Replacements in a nanobody directed at a cyanobacterial HEAT repeat protein

The target is a HEAT repeat protein from Cyanophyceae.

Target sequence: MNEIEIRGHLQSDDPQRRMRGLTALRDYEPEVAVPLLTNLVGDPEVLVRSFVAMGLGRKRSQSGFEALVTMLGDGDANIRAEAASSLALYGEASVPYLRRLFREDVGWLSRHGIIASLMEMSYPDVLLELCKQGLSDRNLLVRETALDGLGSLANTIESDRALELLLPQVDSPQWQLRSRVAHALRHFSDERAEAALEQLRHDRDHRVVATLLDAAF

Starting nanobody, numbered sequentially along the chain: QVQLQESGGGLVQPGGSLRLSCAASGGSYRSRSDSWVRQAPGEGREWVSSILTIGGFTFYADSVKGRFTIARDNVKNTLYLLMDSLKSDDTAVYYCAKSRFFAPDGEFDHWGQGTQVTVSS

The predicted pose of the binder on its target:
Amino acid sequence: MNEIEIRGHLQSDDPQRRMRGLTALRDYEPEVAVPLLTNLVGDPEVLVRSFVAMGLGRKRSQSGFEALVTMLGDGDANIRAEAASSLALYGEASVPYLRRLFREDVGWLSRHGIIASLMEMSYPDVLLELCKQGLSDRNLLVRETALDGLGSLANTIESDRALELLLPQVDSPQWQLRSRVAHALRHFSDERAEAALEQLRHDRDHRVVATLLDAAF
Amino acid sequence: QVQLQESGGGLVQPGGSLRLSCAASGGSYRSRSDSWVRQAPGEGREWVSSILTIGGFTFYADSVKGRFTIARDNVKNTLYLLMDSLKSDDTAVYYCAKSRFFAPDGEFDHWGQGTQVTVSS
Repeated sequence: MNEIEIRGHLQSDDPQRRMRGLTALRDYEPEVAVPLLTNLVGDPEVLVRSFVAMGLGRKRSQSGFEALVTMLGDGDANIRAEAASSLALYGEASVPYLRRLFREDVGWLSRHGIIASLMEMSYPDVLLELCKQGLSDRNLLVRETALDGLGSLANTIESDRALELLLPQVDSPQWQLRSRVAHALRHFSDERAEAALEQLRHDRDHRVVATLLDAAF
Repeated sequence: QVQLQESGGGLVQPGGSLRLSCAASGGSYRSRSDSWVRQAPGEGREWVSSILTIGGFTFYADSVKGRFTIARDNVKNTLYLLMDSLKSDDTAVYYCAKSRFFAPDGEFDHWGQGTQVTVSS
């Protein structure tokens, strides 16, 4: 699809045509793609705004960064999460916005996504901070993701601090969290981790024990 | 490095049903879209279906719309394709694929090994 056809699609009153125009921008340089994406930041259709946020993560520029920051305030939780995920691709500059959104967003979807994004980034101090907050999250998936994030810190400068946060979770009353802790502890080469894994091998819940047996094979 | 493994393929009669699964292992990879793509013998790859990992919006090729359902289990990190009302034209190797961006025309970052689906009378 050439640029003239794309502009025609993006001006259509049919949201399906607008989405096709947005996906076609993947073949264009940021100088062409980003202005066209940012024109649709306020689109009435949630799915169109999702494509805009995703596109601005693919086609990076300063104006795209600024547009994504605006989208962190979107009324729809899916758009806030998509914008945060795309903003994370910009690296260190995104970190202050991700920390703020993690603290302030009532929606669990963005908090889960921010930890998952940070696990793929090189900011172990930020990941540790947010995982620490996530351990007390009201949402079980966010708590589980925080344990995964702590496990990912095993071969970083934050390894010891991550382990200190993981070890108390060995005694969690929830088997789901004990199972995730078992998964995370396997990444550590530490006597405390080995002792905790030995305790979990004898856990009262068979699903926790099964986690350790699967990892052995 | 994330590794993808499909399962659930096999031989089925026309009108039958199958459920394909795609399990991810071997590392952390946060995709923005998870997809099924198929390739029949002697043909190019055909995009089948995608699901956005944020929001769960689903998309289908016209050839499968109304017959196939894509789903994702976020807890198990598993992608599914529920195939119903299967036809001989659905015979192909089915691949799961992950991307950081939605791209229905075939640019994906990670691919599975594929699972064979054969629909024969």

Every structure and effect reported here rests on computational prediction of the interface, not on measurement.

The first candidate carries Tyr29Ser/Arg30Tyr/Leu52Phe. In its parent, the starting nanobody, CDR1 residue Tyr29 grazes target Glu120, while Arg30 hydrogen-bonds to target Ser85, rests on Ala116 and makes a backbone hydrogen bond to Glu120. Leu52 in CDR2 lies against target Met54. In predicted binding, the candidate is far inferior to the parent. It has no reliable placement on the target, so contacts cannot explain the loss.

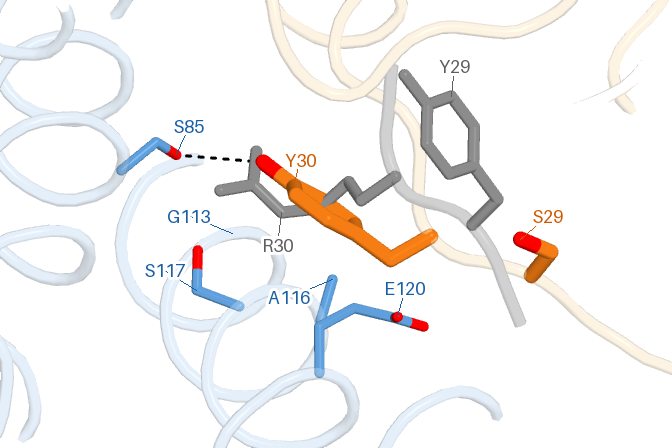
Arg30Tyr and Tyr29Ser near target Ser85, Ala116 and Glu120, with old side chains gray, new ones orange and target residues blue. Here and below, any dashes link polar atoms that lie close in one sampled model; a bond that most other predictions lack is treated as absent in the text.

Arg32Ser/Ile54Gln/Phe101Tyr/Asp105Ser spans all three loops. Arg32 in CDR1 forms a salt bridge with target Glu82 and hydrogen bonds with Ser85 and Ser86, and Ile54 in CDR2 meets target Asn78, Ala81 and Glu82. In CDR3, Phe101 covers target Gly57, Arg58 and Leu89, and Asp105 pairs with target Arg26. The computed effect on binding is strongly negative. No dependable complex emerges, perhaps because two salt bridges are removed at once.

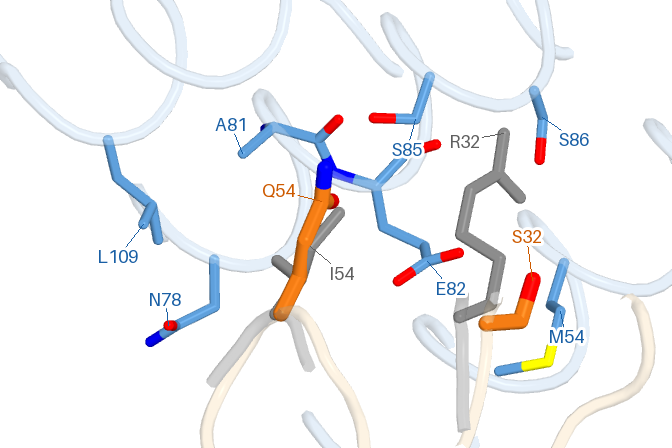
Ile54Gln and Arg32Ser near target Asn78, Glu82 and Ser86.

Phe59Tyr adds a hydroxyl to a CDR2 ring that sits on target Leu47 and Phe51. This yields a predicted affinity gain, and the candidate becomes the parent. Tyr59 keeps both contacts. Elsewhere, binder Arg32 reaches target Met54 and binder Phe102 and Pro104 reach target Thr23, while Arg30 loses its bond to target Glu120 and Phe101 leaves target Gly57. The benefit may come from a small resettling of the loops.

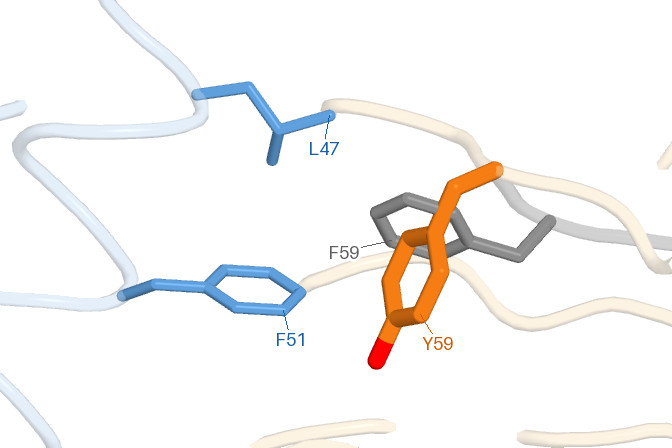
Phe59Tyr beside target Leu47 and Phe51.

Arg30His/Leu52Ile/Tyr59Phe/Glu107Asp comes next. In the new parent, Arg30 touches target Ser85 and Ala116, Leu52 and Tyr59 share target Leu47 and Phe51, and Glu107 in CDR3 forms a salt bridge with target Arg26. The prediction reads as a large loss for binding. The pose is uncertain, and no single replacement can be blamed.

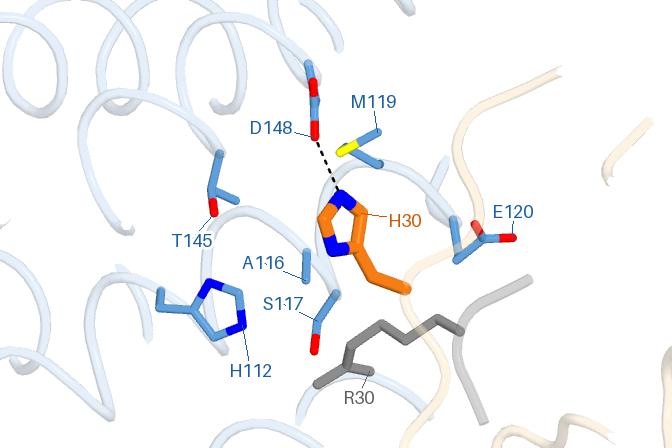
Arg30His near target Ala116, Met119 and Glu120.

Phe57Trp enlarges a CDR2 ring that contacts target Val46, Leu47 and Asn78. The modelled interface is worse than the parent's. Trp57 keeps the first two contacts but loses the third, and binder Glu107 loses its salt bridge to target Arg26. The bulkier indole may fit this site less well.

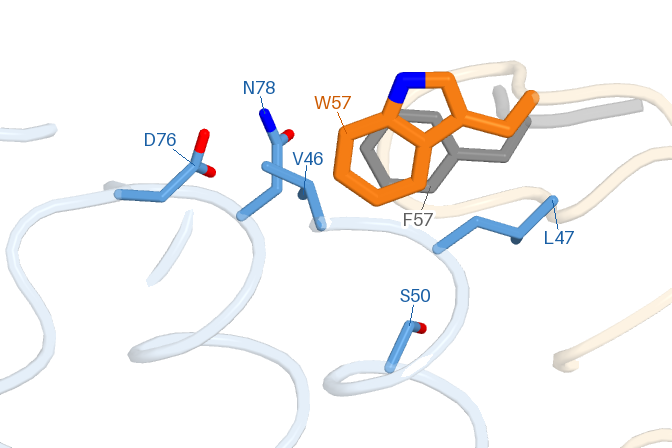
Phe57Trp near target Val46, Leu47 and Asn78.

Ser28Tyr/Arg30His/Phe57Trp combines that replacement with two in CDR1, where Ser28 has no lasting contact and Arg30 bonds to target Ser85. The set is expected to make the nanobody a far poorer binder than the parent. No trustworthy pose is found, although Trp57, unfavorable alone, plausibly contributes.

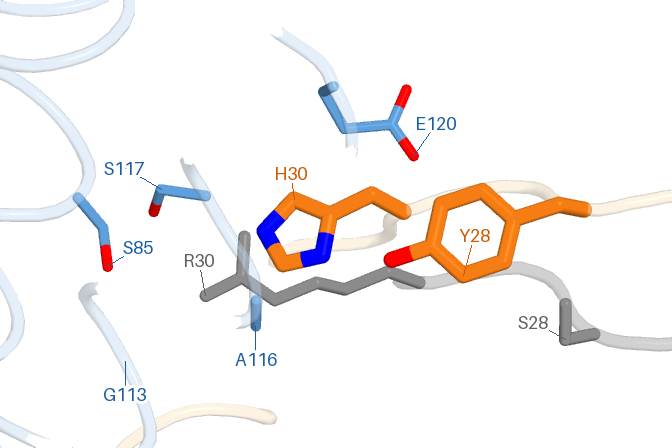
Arg30His and Ser28Tyr near target Ser85, Ala116 and Glu120.

Arg30His/Phe102Trp/Pro104Val joins the same histidine to two CDR3 changes. Phe102 lies against target Leu22, Thr23, Phe51 and Met54, and Pro104 against target Thr23. The predicted effect is about neutral, and the parent is kept. His30 rests on target Ala116 and Met119, and Val104 on target Thr23. Trp102 keeps the old contacts, adds target Arg26, Leu37, Gly55 and Arg58, and hydrogen-bonds to the Phe51 backbone. Binder Arg100 and Glu107 lose their salt bridges, which may offset the broader packing.

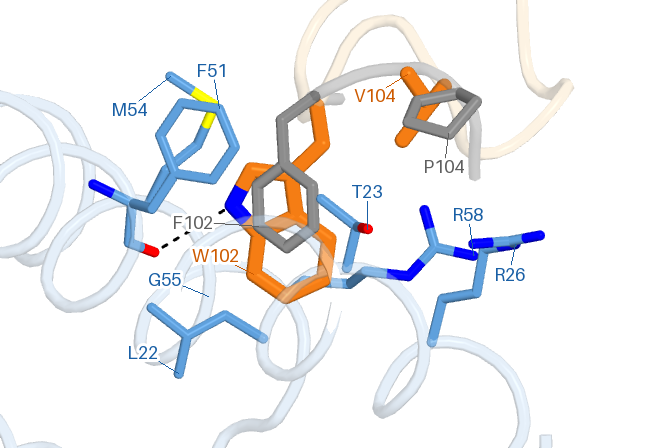
Phe102Trp and Pro104Val near target Thr23, Phe51 and Met54.

Arg30Trp/Phe57Ala/Phe101Trp alters residues that contact target Ser85, Leu47 and Arg58, respectively. The result is a large loss of predicted affinity. The nanobody cannot be placed with confidence, possibly because two bulky rings must be accommodated while another is removed.

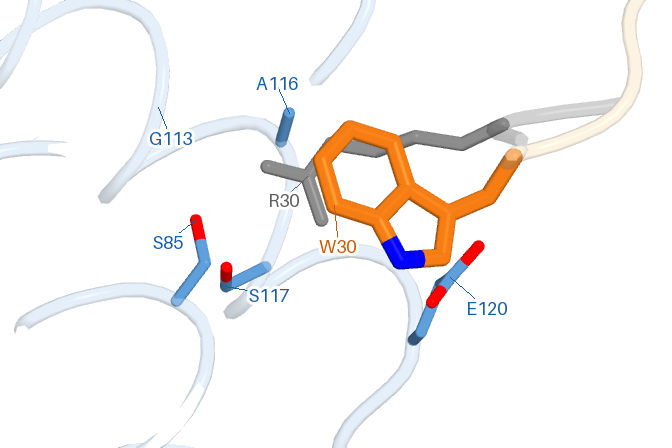
Arg30Trp near target Ser85, Ala116 and Glu120.

Arg30His is then made alone, replacing the side chain that bonds to target Ser85 and lies on Ala116. By the prediction, this is a severe loss for binding. No clear pose remains, suggesting that the shorter, mostly neutral histidine cannot stand in for arginine in this parent without other changes.

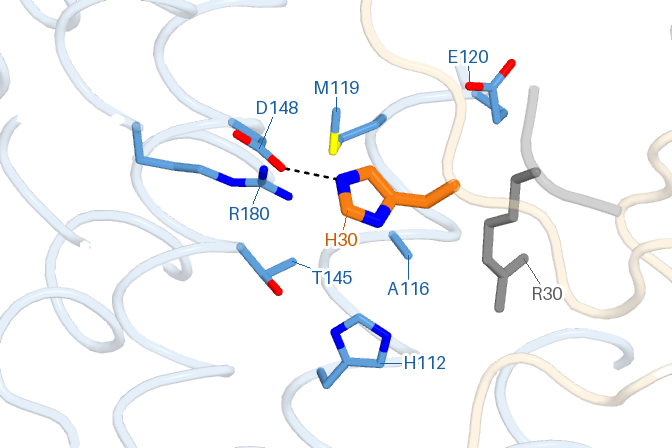
Arg30His near target His112, Ala116 and Glu120.

In Gly55Asn/Phe102Ser/Asp105Gln, the CDR2 glycine originally brushes target Asn78 and Leu109, Phe102 covers the patch around target Phe51, and Asp105 makes a backbone hydrogen bond to target Arg26. The computed interface is far worse than the parent's. Its geometry is unresolved, leaving the cause open.

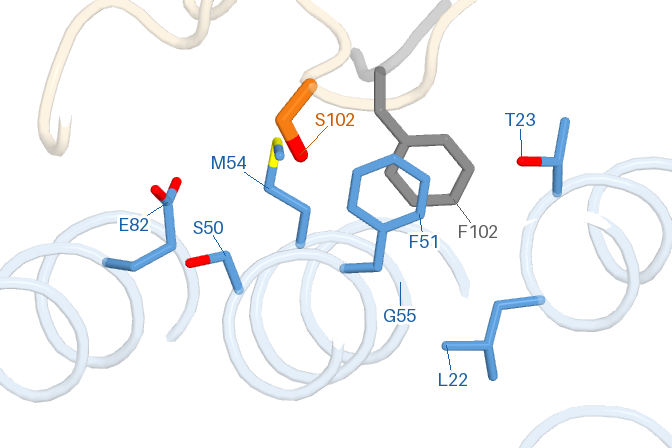
Phe102Ser near target Thr23, Phe51 and Met54.

Phe102Gln puts an amide in place of the ring on target Leu22, Thr23, Phe51 and Met54. In predicted binding, the candidate is roughly on par with the parent, which is retained. Gln102 touches only target Phe51 and Met54, so an aromatic ring appears dispensable here.

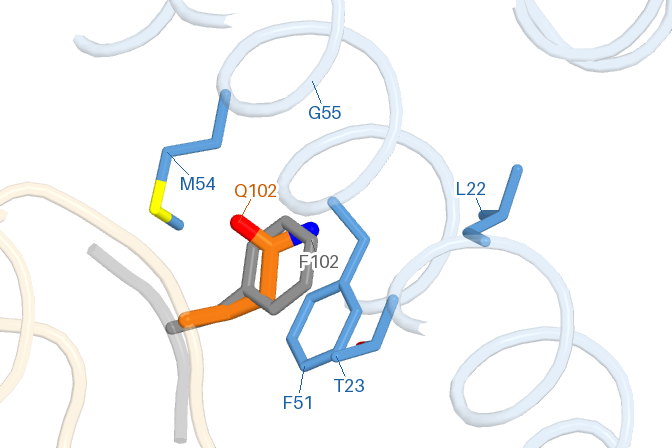
Phe102Gln near target Leu22, Phe51 and Met54.

Gly26Leu/Arg32Ile/Thr58Tyr affects CDR1 and CDR2. Gly26 has no stable contact and Thr58 skims target Leu47, whereas Arg32 engages target Met54, Glu82 and Ser86. The modelled effect on binding is sharply negative. There is no reliable pose, but isoleucine's inability to pair with target Glu82 is a plausible cause.

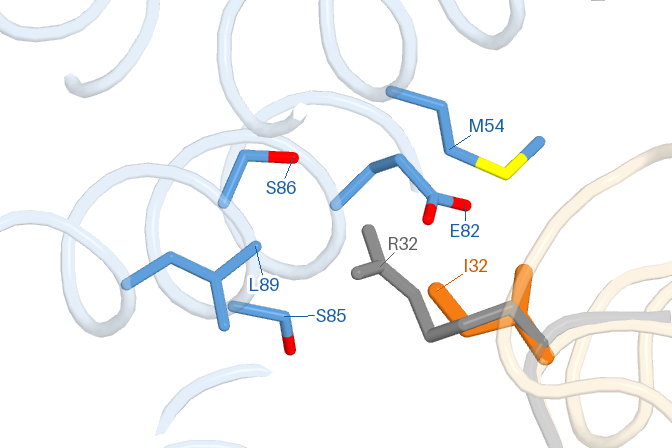
Arg32Ile near target Met54, Glu82 and Ser86.

Arg32Tyr/Ile54Leu/Phe101Glu replaces the same arginine, along with Ile54 on target Ala81 and Glu82 and Phe101 on target Arg58. Predicted affinity falls steeply. The complex is again ill-defined, and the missing positive charge may matter, though it is not tested separately.

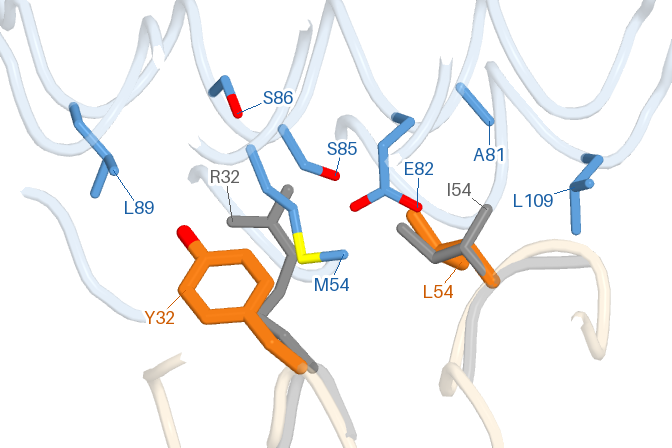
Arg32Tyr and Ile54Leu near target Ala81, Glu82 and Ser85.

Gly26Glu/Leu52Thr/Thr58Ile/Phe102Val changes two peripheral residues together with Leu52 and Phe102, which both contact target Phe51 and Met54. This amounts to a major loss in computed binding. No convincing pose is obtained; shortening two side chains may leave this hydrophobic patch poorly covered.

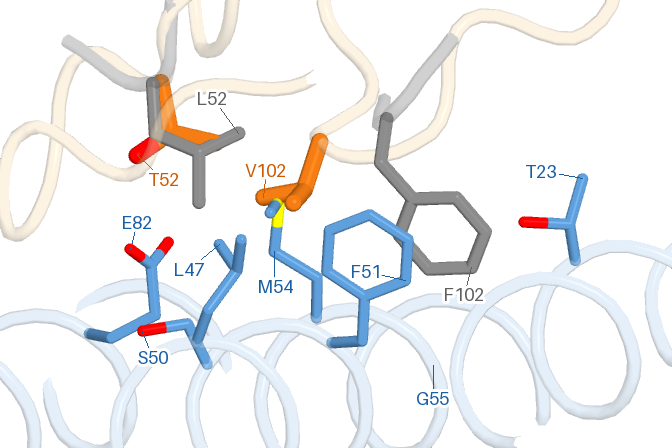
Phe102Val and Leu52Thr near target Leu47, Phe51 and Met54.

Ser28Tyr/Arg30His/Tyr59Phe/Pro104Asp follows. In the parent, Ser28 is unengaged, while the other three touch target Ser85 and Ala116, Leu47 and Phe51, and Thr23, respectively. The predicted interface is better, and this candidate becomes the parent. Tyr28 lies across target Ala116, Met119 and Glu120. His30 hydrogen-bonds to target Ser85, contacts Ala116, Ser117 and Glu120, and makes a backbone hydrogen bond to Glu120. Phe59 keeps its partners, and Asp104 only grazes target Thr23. The wider CDR1 footprint may explain the gain, but it depends on context, since the same Tyr28/His30 pair fares badly alongside Trp57, Tyr59 and Pro104.

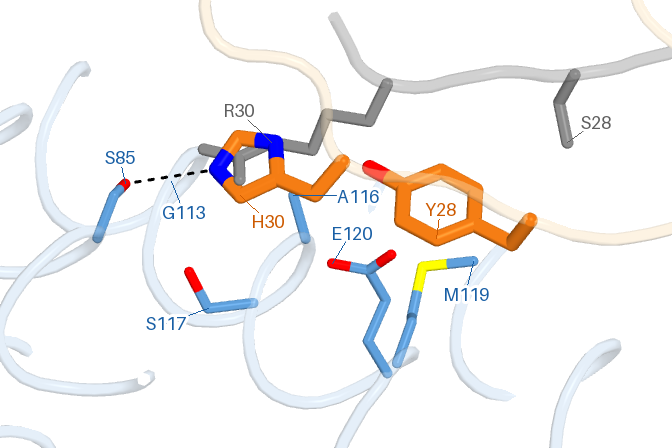
Arg30His and Ser28Tyr near target Ser85, Met119 and Glu120.

Tyr29Asn/Arg100Leu/Asp104Lys/Asp105Leu mainly alters CDR3 charges. Tyr29 and Asp104 make only marginal contact, but Arg100 rests on target Leu89 and pairs with Glu120, and Asp105 pairs with target Arg26. The candidate is predicted to bind far less well than the parent. Its placement is uncertain, perhaps because two salt bridges are removed and a lysine is introduced near target Arg26.

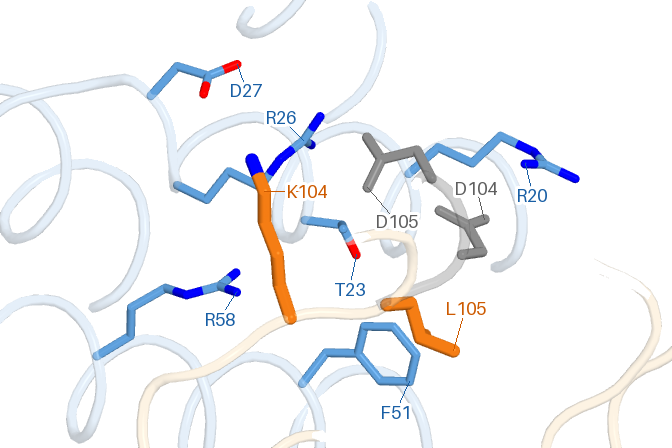
Asp105Leu and Asp104Lys near target Thr23, Arg26 and Arg58.

Tyr29Asn/Arg32Ala/Ile54Tyr/Phe101Glu replaces the marginal Tyr29, both residues that meet target Glu82, and the ring over target Gly57, Arg58 and Leu89. The expected effect on binding is strongly negative. Asn29 gains a backbone hydrogen bond to target Glu120, Tyr54 reaches target Ser85, Leu109 and Gly113, and Glu101 forms salt bridges with target Arg26 and Arg58. However, Ala32 retains only target Met54, and binder His30, Arg100 and Phe102 lose their links to target Ala116, Glu120 and Met54, respectively. The new contacts apparently cannot make up for those lost.

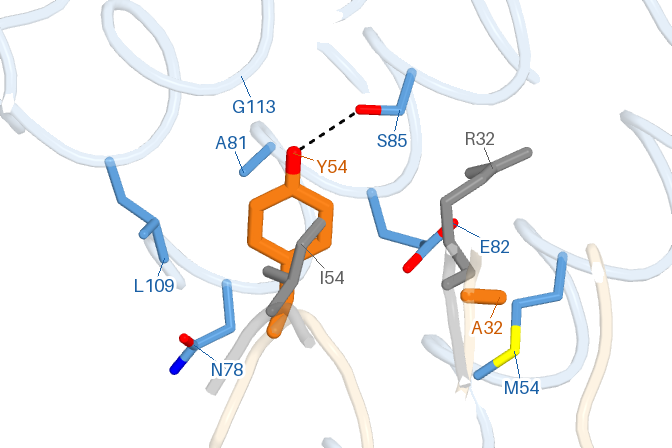
Ile54Tyr and Arg32Ala near target Met54, Glu82 and Ser85.

Phe57Tyr/Arg100Lys/Asp105Ser changes the ring on target Leu47 and the salt-bridge partners of target Glu120 and Arg26. It brings a gain in predicted affinity and is carried forward. Tyr57 stays on target Leu47, Lys100 preserves both the packing on target Leu89 and the bridge to Glu120, and Ser105 hydrogen-bonds to target Arg26. Binder Phe102 also regains target Thr23. These modest differences do not clearly explain the improvement.

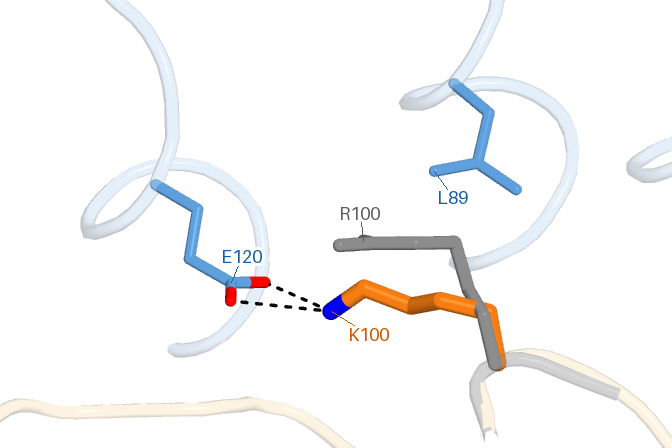
Arg100Lys beside target Leu89 and Glu120.

This last candidate is the best overall, with a confidently modelled interface and far better predicted binding than the starting nanobody, from which it differs by Ser28Tyr/Arg30His/Phe57Tyr/Arg100Lys/Pro104Asp/Asp105Ser.

Final sequence: QVQLQESGGGLVQPGGSLRLSCAASGGYYHSRSDSWVRQAPGEGREWVSSILTIGGYTFYADSVKGRFTIARDNVKNTLYLLMDSLKSDDTAVYYCAKSKFFADSGEFDHWGQGTQVTVSS

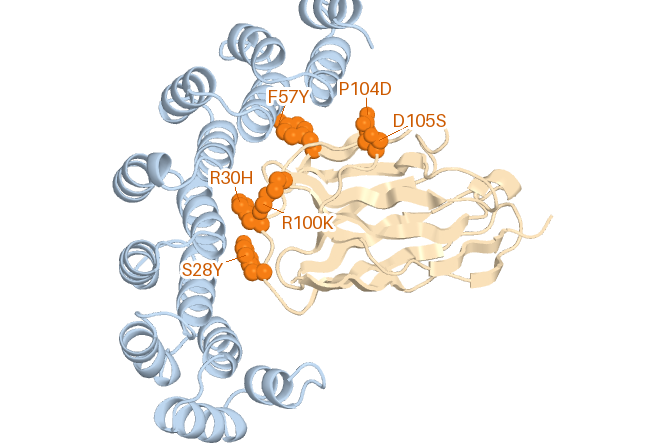
The final complex, with the target pale blue, the nanobody pale orange and side chains that differ from the start as orange spheres.

The predictions favor a binder that matches the target's charges around a hydrophobic patch. Binder Arg32 pairs with target Glu82, and lysine or arginine at position 100 with target Glu120. Acidic or polar CDR3 residues face the target's arginines: in the final design, Asp104 and Ser105 engage target Arg26, and Glu107 engages target Arg58. Binder Leu52, Tyr57, Phe59 and Phe102 cover target Leu47, Phe51 and Met54, with further nonpolar packing from binder Ile54 and Phe101. Positions 57 and 59 accept phenylalanine or tyrosine, and position 102 tolerates glutamine. In CDR1, Tyr28 and His30 suit the target surface from Ala116 to Glu120, though only in some backgrounds. The predictions disfavor His30 introduced alone, tryptophan at position 57, and combinations that remove Arg32 or put leucines in place of the CDR3 salt bridges.